Side-chain swaps in a nanobody against ThiS

A proline in a strand, with aliphatic and charged residues nearby, marks the site this nanobody addresses on ThiS, a bacterial thiamine biosynthesis protein. All structures and binding changes described here are computed predictions rather than experimental observations.

Target sequence: MPTITVPLLLNGEKREIPAGTSIQGLLDMLRLPADRVAVECNRAIVRKEHWAETRIEAGWVLEIVTFVGGG

Starting nanobody: QVQLVESGGGVVQPGRSLRLSCAASGFVSSDDVDGWYRQAPGKQRELVAYIWLDNSVTRYADSVKGRFTISRDNSKNTMYLQMNSLKPEDTAVYYCARIKFGPRARTYWGQGTQVTVSS

Predicted starting complex, target first:
């Protein structure tokens, strides 16, 4: 079913994602490897085992830190 | 704190129009988002439309695209929802919302205004 997007802040930037998207789904959309990221929601770490069940809501502030080699 | 007051609901026949207003008071940030939600009896509340306060970009649920228009008058801190071509499935309590981001991210809600579209 088509759905509205929800607004969020991701790494300080305004983004919009389909309503109902999980943290895991967001990482997949961004093509970020799960073994190289840490996710913080509203200043609290969200552990990897919770990513698939955690649905992003409008107004969330997500910080995703990738641990890749220097730029 | 933020206070929101909706107005403009009522009972109308299918195909008619209504315009909802949401007067807001309290602190406003350029990062805020204003939105309209609705909740029909026995259903979960759903996001209908929202508008980013800093650049006026709007978004709509598929069920209302082309029929509903969200707008905002920044000088009056008031948001509007123009609802055209109303259908019985639009019957719901409509809530305006201010979505605030940051360390205290939260959504502020109005008390709701009833819209009834009777066939």
């Amino acid at each position: 079913m088509p759905t509205i997007t929800v607004p969020l802040l991701l790494n300080g930037e305004k983004r919009e994602i389909p309503a109902g998207t999980s943290i895991q789904g967001l990482l997949d959309m961004l093509r970020l490897p799960a073994d190289r990221v840490a996710v913080e929601c509203n200043r609290a770490i969200v552990r990897k085992e919770h990513w698939a069940e955690t649905r992003i809501e409008a107004g969330w502030v997500l910080e995703i830190v990738t641990f890749v080699g220097g730029g | 704190q933020v206070q929101l007051v909706e107005s403009g609901g009522g009972v109308v026949q299918p195909g008619r129009s209504l315009r909802l207003s949401c007067a807001a008071s309290g602190f406003v940030s350029s990062d805020d988002v204003d939105g309209w939600y609705r909740q029909a009896p026995g259903k979960q509340r759903e996001l209908v439309a929202y508008i980013w306060l800093d650049n006026s970009v709007t978004r709509y649920a598929d069920s209302v695209k082309g029929r509903f228009t969200i707008s905002r008058d920044n000088s009056k801190n008031t948001m509007y929802l123009q609802m055209n071509s109303l259908k019985p499935e639009d019957t719901a309590v409509y809530y305006c919302a201010r979505i605030k981001f940051g360390p205290r991210a939260r959504t502020y809600w109005g008390q709701g205004t009833q819209v009834t579209v009777s066939s």

Numbering runs sequentially along each chain, not by an antibody scheme. Each swap is made in the nanobody and judged against the best design so far.

Trial 1. What does Phe101→Asn in CDR3 do? Prediction: It is expected to reduce affinity. The phenylalanine ring rests against the target's Pro7, Leu8, Leu9 and Gly59, whereas the asparagine variant cannot be placed reliably. A small polar amide probably suits this nonpolar patch poorly, and Phe101 stays.

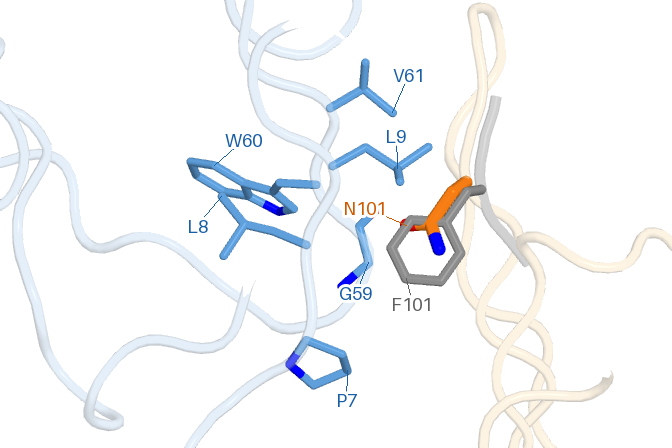
Phe101→Asn, with the old side chain gray, the new one orange, and target residues including Pro7, Leu8, Leu9 and Gly59 blue. The close-ups each come from a single predicted structure, whose polar contacts are dashed; a bond that most other predictions lack is treated as absent in the text.

Trial 2. How does Trp52→Asp in CDR2 fare? Prediction: Predicted affinity is much lower. Tryptophan covers target Pro7 and Lys14 and hydrogen-bonds to Glu16. No dependable complex emerges with aspartate, which presumably gives up that broad surface while bringing negative charge near Glu16.

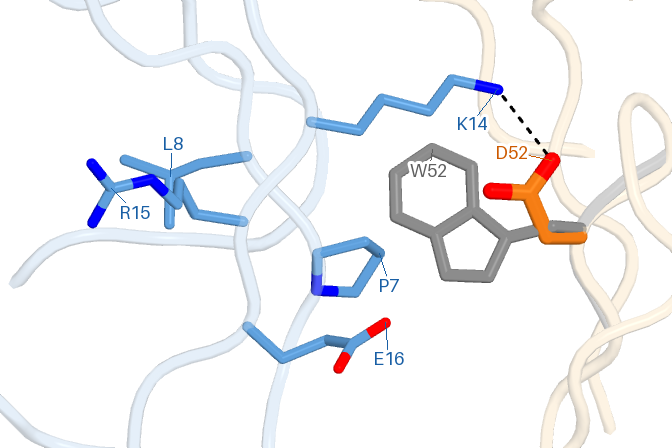
Trp52→Asp beside target Pro7, Lys14 and Glu16.

Trial 3. What follows from Ala105→Ser in CDR3? Prediction: The swap is expected to enhance affinity. Alanine only grazes target Gly59, while serine hydrogen-bonds to that residue's backbone and to target Asn42. The hydroxyl seems to find polar partners with little added bulk, and Ser105 is carried forward.

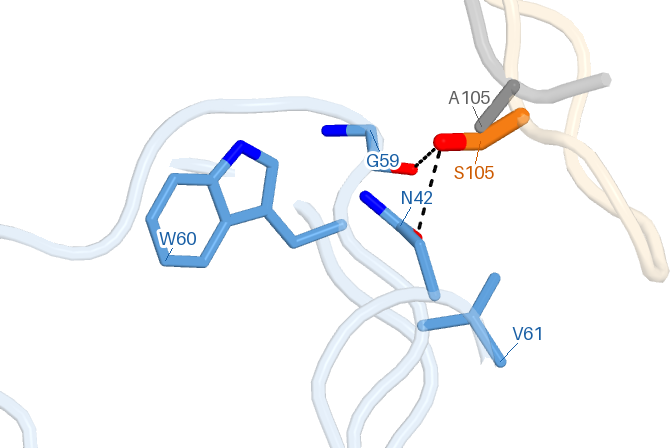
Ala105→Ser with target Asn42 and Gly59.

Trial 4. What about Ile99→Pro in CDR3? Prediction: It is predicted to be very damaging. Isoleucine makes a nonpolar contact with target Ala58, and the proline variant has no clear binding position. Proline may also distort the base of the loop, since it restricts the backbone and lacks an amide hydrogen.

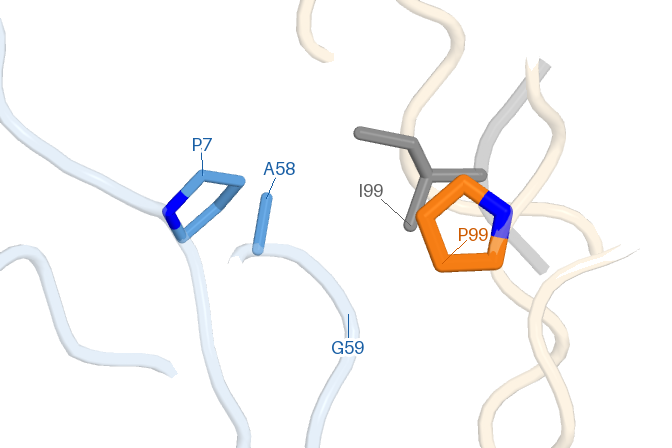
Ile99→Pro near target Pro7, Ala58 and Gly59.

Trial 5. How does Phe101→Ile in CDR3 affect binding? Prediction: Predicted affinity is far lower. The ring here spans target Pro7, Leu8, Leu9, Gly59 and Val61, but with isoleucine the arrangement is uncertain. Being hydrophobic is apparently not enough, perhaps because a branched chain lacks the ring's reach.

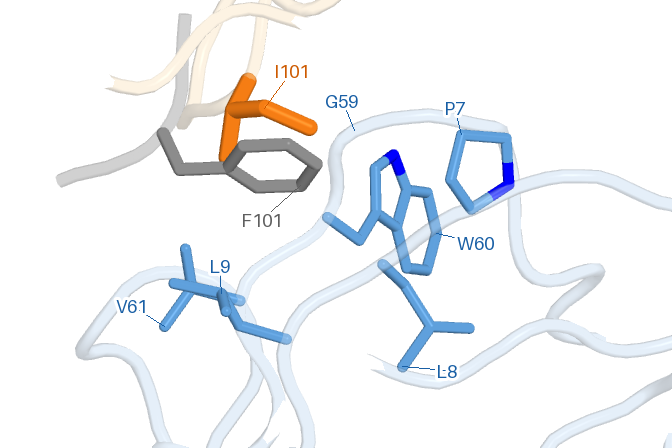
Phe101→Ile among target Pro7, Leu8, Leu9, Gly59 and Val61.

Trial 6. What happens with Ile99→Ser in CDR3? Prediction: It is expected to reduce affinity sharply. Isoleucine leans on target Ala58, while the serine variant yields no trustworthy complex. Since serine lacks proline's backbone constraints, loss of isoleucine's nonpolar bulk is a plausible cause common to both results.

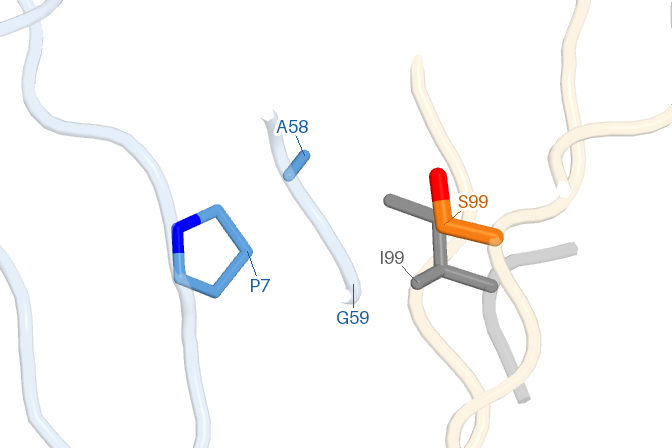
Ile99→Ser near target Pro7, Ala58 and Gly59.

Trial 7. Does Arg59→Ser in CDR2 change affinity? Prediction: Predicted affinity is lower. Arginine lies against target Glu16 and forms a salt bridge with it, whereas short, neutral serine only brushes Thr5 and Glu16. The binder's Ser105 also loses its hydrogen bond to target Gly59, so both losses may contribute.

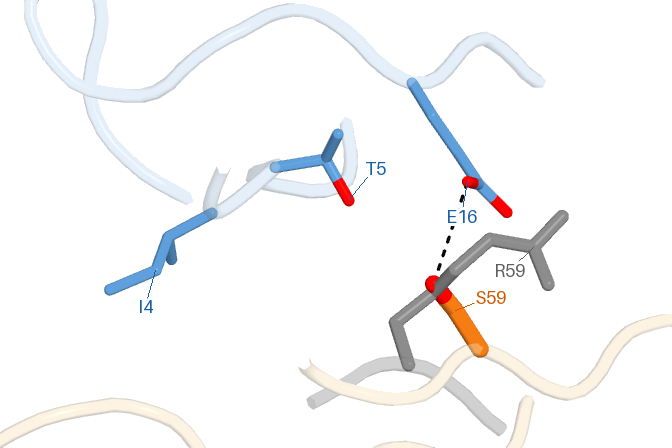
Arg59→Ser with target Ile4, Thr5 and Glu16.

Trial 8. What is the effect of Trp52→Ser in CDR2? Prediction: The swap is predicted to be severely damaging. Tryptophan contacts target Pro7, Lys14 and Glu16, hydrogen-bonding to the last, and the serine variant cannot be positioned with confidence. Serine is neutral, so the missing indole ring probably explains much of the aspartate result too.

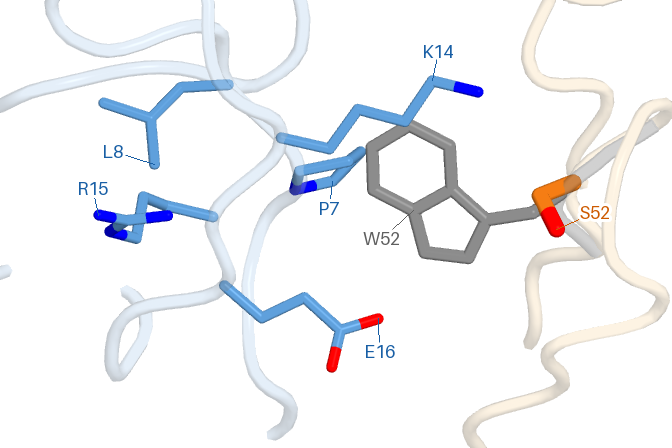
Trp52→Ser laid onto the earlier design's pose, beside target Pro7, Lys14 and Glu16.

Trial 9. Where does Asp54→Glu in CDR2 lead? Prediction: Predicted affinity is higher. Both acids form a salt bridge with target Lys14, so the contacts alone do not explain the difference. The longer glutamate may reach the lysine more comfortably, and Glu54 is kept.

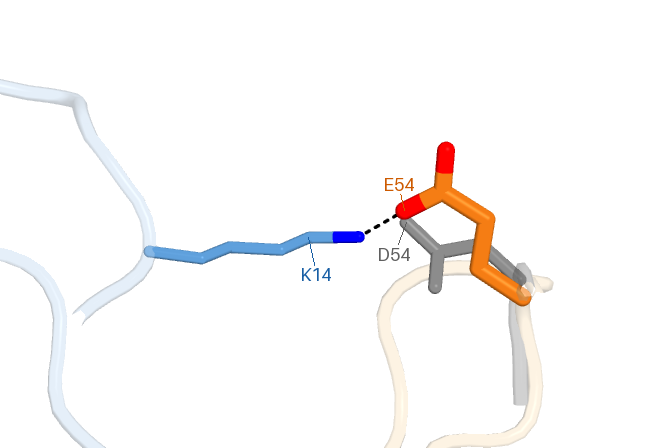
Asp54→Glu with target Lys14.

Trial 10. What comes of Gly102→Phe in CDR3? Prediction: It is predicted to be advantageous. Glycine scarcely meets target Val61, while the new ring settles against target Leu9, and the binder's Phe101 picks up its intermittent contact with Val61 again. Burying more nonpolar surface probably helps, and Phe102 joins the best design so far.

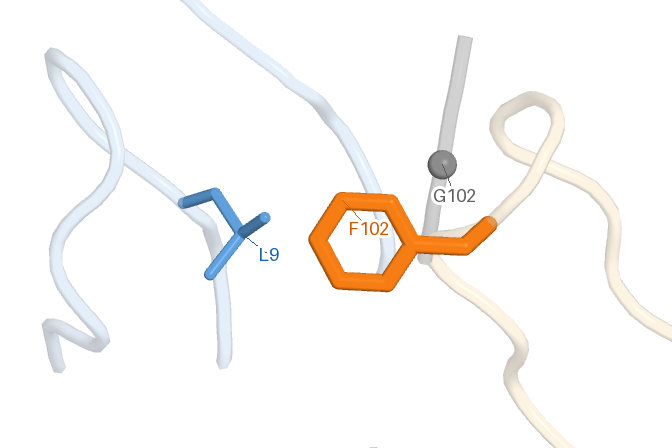
Gly102→Phe with target Leu9.

Trial 11. How does Phe101→Val in CDR3 compare? Prediction: It is expected to reduce affinity greatly. Phenylalanine links the target's Pro7–Leu9 stretch with Gly59 and Val61, and no reliable placement is found with valine. This side chain is likely too short to span the patch.

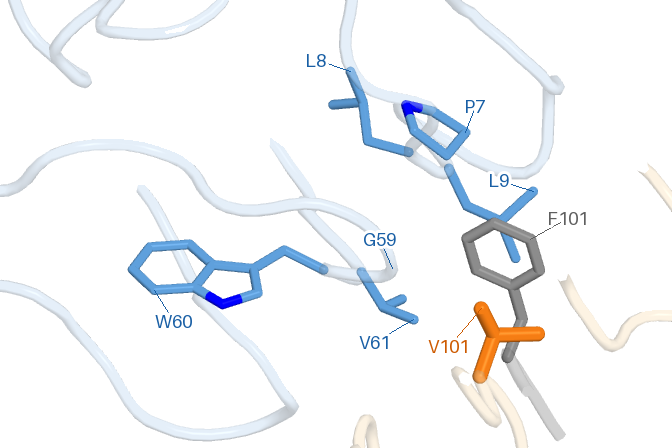
Phe101→Val among target Pro7, Leu8, Leu9, Gly59 and Val61.

Trial 12. And Phe101→Leu, at the same position? Prediction: Predicted affinity is much lower. Leucine retains the ring's contacts with target Leu8 and Gly59 but loses Pro7, Leu9 and Val61. This partial coverage suggests that the patch needs a broad, flat side chain.

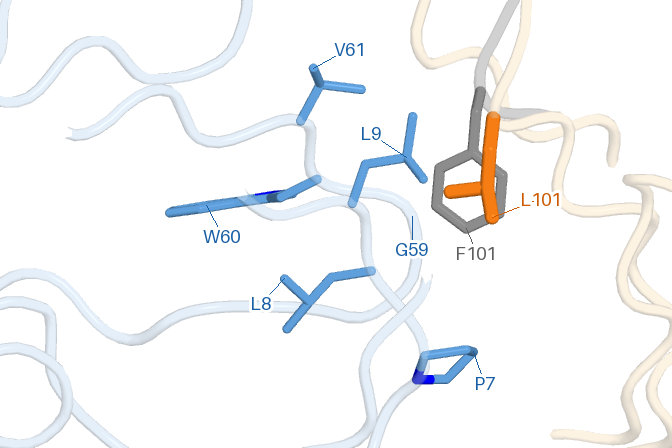
Phe101→Leu among target Pro7, Leu8, Leu9, Gly59 and Val61.

Trial 13. What does Lys100→Phe in CDR3 do? Prediction: It is predicted to be damaging. Either side chain makes only glancing contact with target Gly59, and the binder's Tyr50 gains packing against target Glu16. These contacts do not account for the decline, and Lys100 stays.

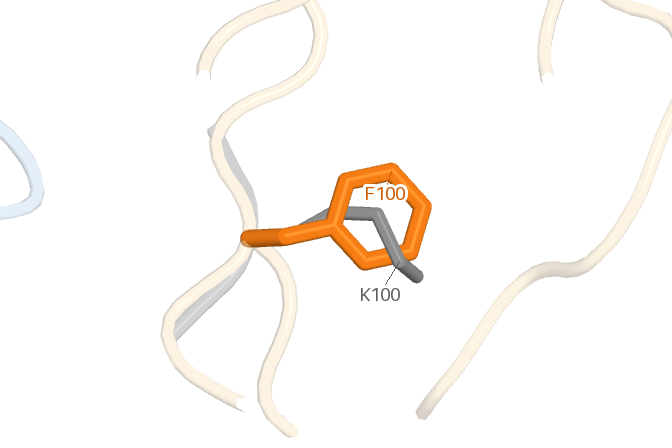
Lys100→Phe, with no target residue close enough to be drawn.

Trial 14. How does Tyr50→His in CDR2 turn out? Prediction: Predicted affinity is far lower. Tyrosine lies along target Ile4, Thr5, Val6 and Pro7 and hydrogen-bonds to Thr5 and Glu16. Histidine keeps only the Pro7 contact and the Glu16 bond, and the binder's Arg59 loses its salt bridge to Glu16. The smaller ring seems unable to support this network.

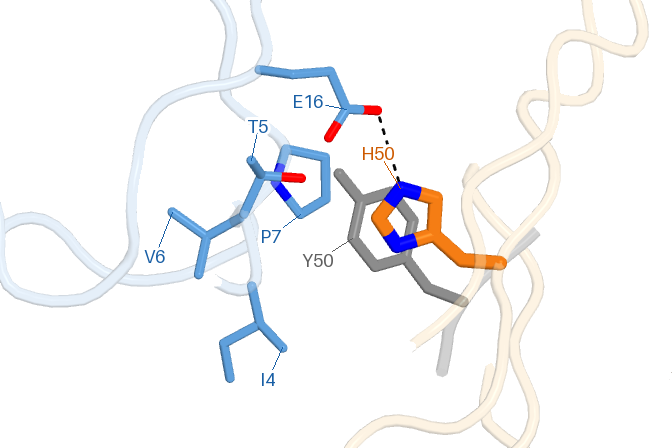
Tyr50→His with target Ile4, Thr5, Val6, Pro7 and Glu16.

Trial 15. What results from Val33→Tyr in CDR1? Prediction: It is expected to reduce affinity steeply. Valine sits against target Pro7, while the tyrosine variant has no well-defined fit. A large ring may crowd a spot that the binder's Tyr50, Trp52 and Phe101 already share.

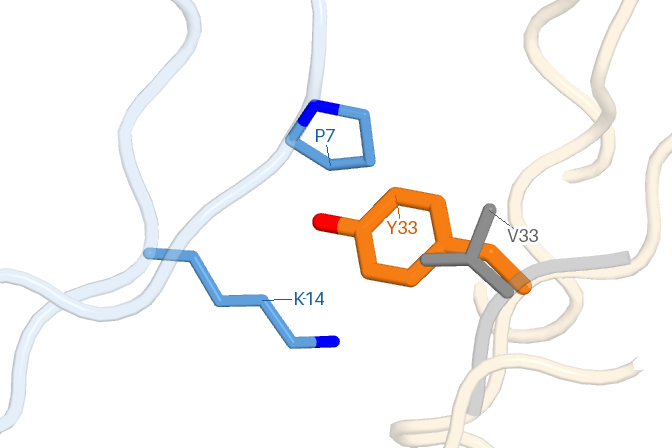
Val33→Tyr near target Pro7 and Lys14.

Trial 16. What happens with Phe101→Arg in CDR3? Prediction: It is predicted to be highly damaging. Phenylalanine covers target Pro7, Leu8, Leu9, Gly59 and Val61, whereas the arginine variant's position is unresolved. Arginine has length, but its flexible, charged side chain is probably a poor substitute for a nonpolar ring.

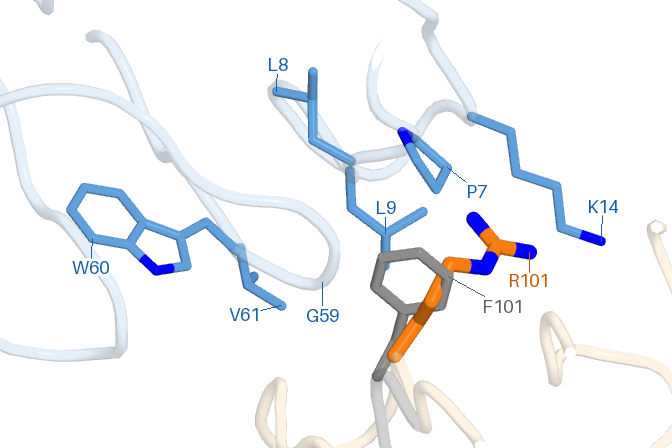
Phe101→Arg laid onto the earlier design's pose, among target Pro7, Leu8, Leu9, Lys14, Gly59 and Val61.

The best design overall combines Asp54→Glu, Gly102→Phe and Ala105→Ser, and its predicted affinity is much higher than that of the start.

Final nanobody: QVQLVESGGGVVQPGRSLRLSCAASGFVSSDDVDGWYRQAPGKQRELVAYIWLENSVTRYADSVKGRFTISRDNSKNTMYLQMNSLKPEDTAVYYCARIKFFPRSRTYWGQGTQVTVSS

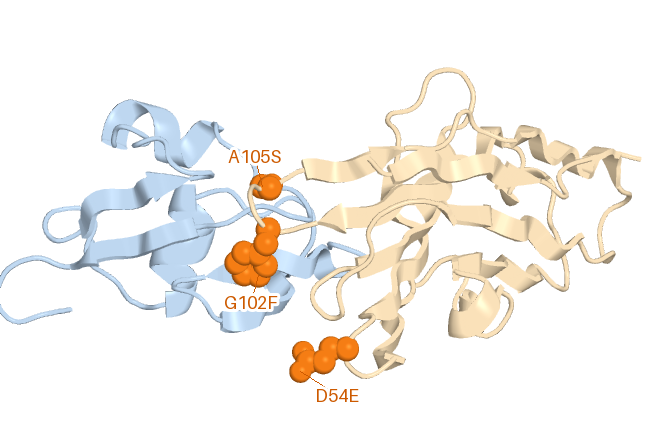
The whole final complex, with the target pale blue, the binder pale orange and the side chains that differ from the start as orange spheres.

What does this target want from a binder? The predictions favor aromatic side chains around its Pro7, supplied by the binder's Tyr50, Trp52 and Phe101, with compact Val33 alongside and nonpolar Ile99 against target Ala58. A ring at binder position 102 extends this cover over target Leu9. In the confidently modelled final complex, framework Leu47 and Ala61 also meet target Ile4, though no trial tests them.

Among polar contacts, the predictions favor complementary charges: binder Arg59 opposite target Glu16, and glutamate over aspartate at binder position 54, opposite target Lys14. They also favor serine at binder position 105, whose hydrogen bond to the target's Gly59 backbone persists in the final complex, although the one to Asn42 does not.

The predictions argue against smaller or non-aromatic replacements at binder positions 50, 52 and 101, even hydrophobic ones at 101. They likewise disfavor a bulky ring at 33, proline or serine at 99, phenylalanine at 100, and removing the positive charge that faces the target's Glu16.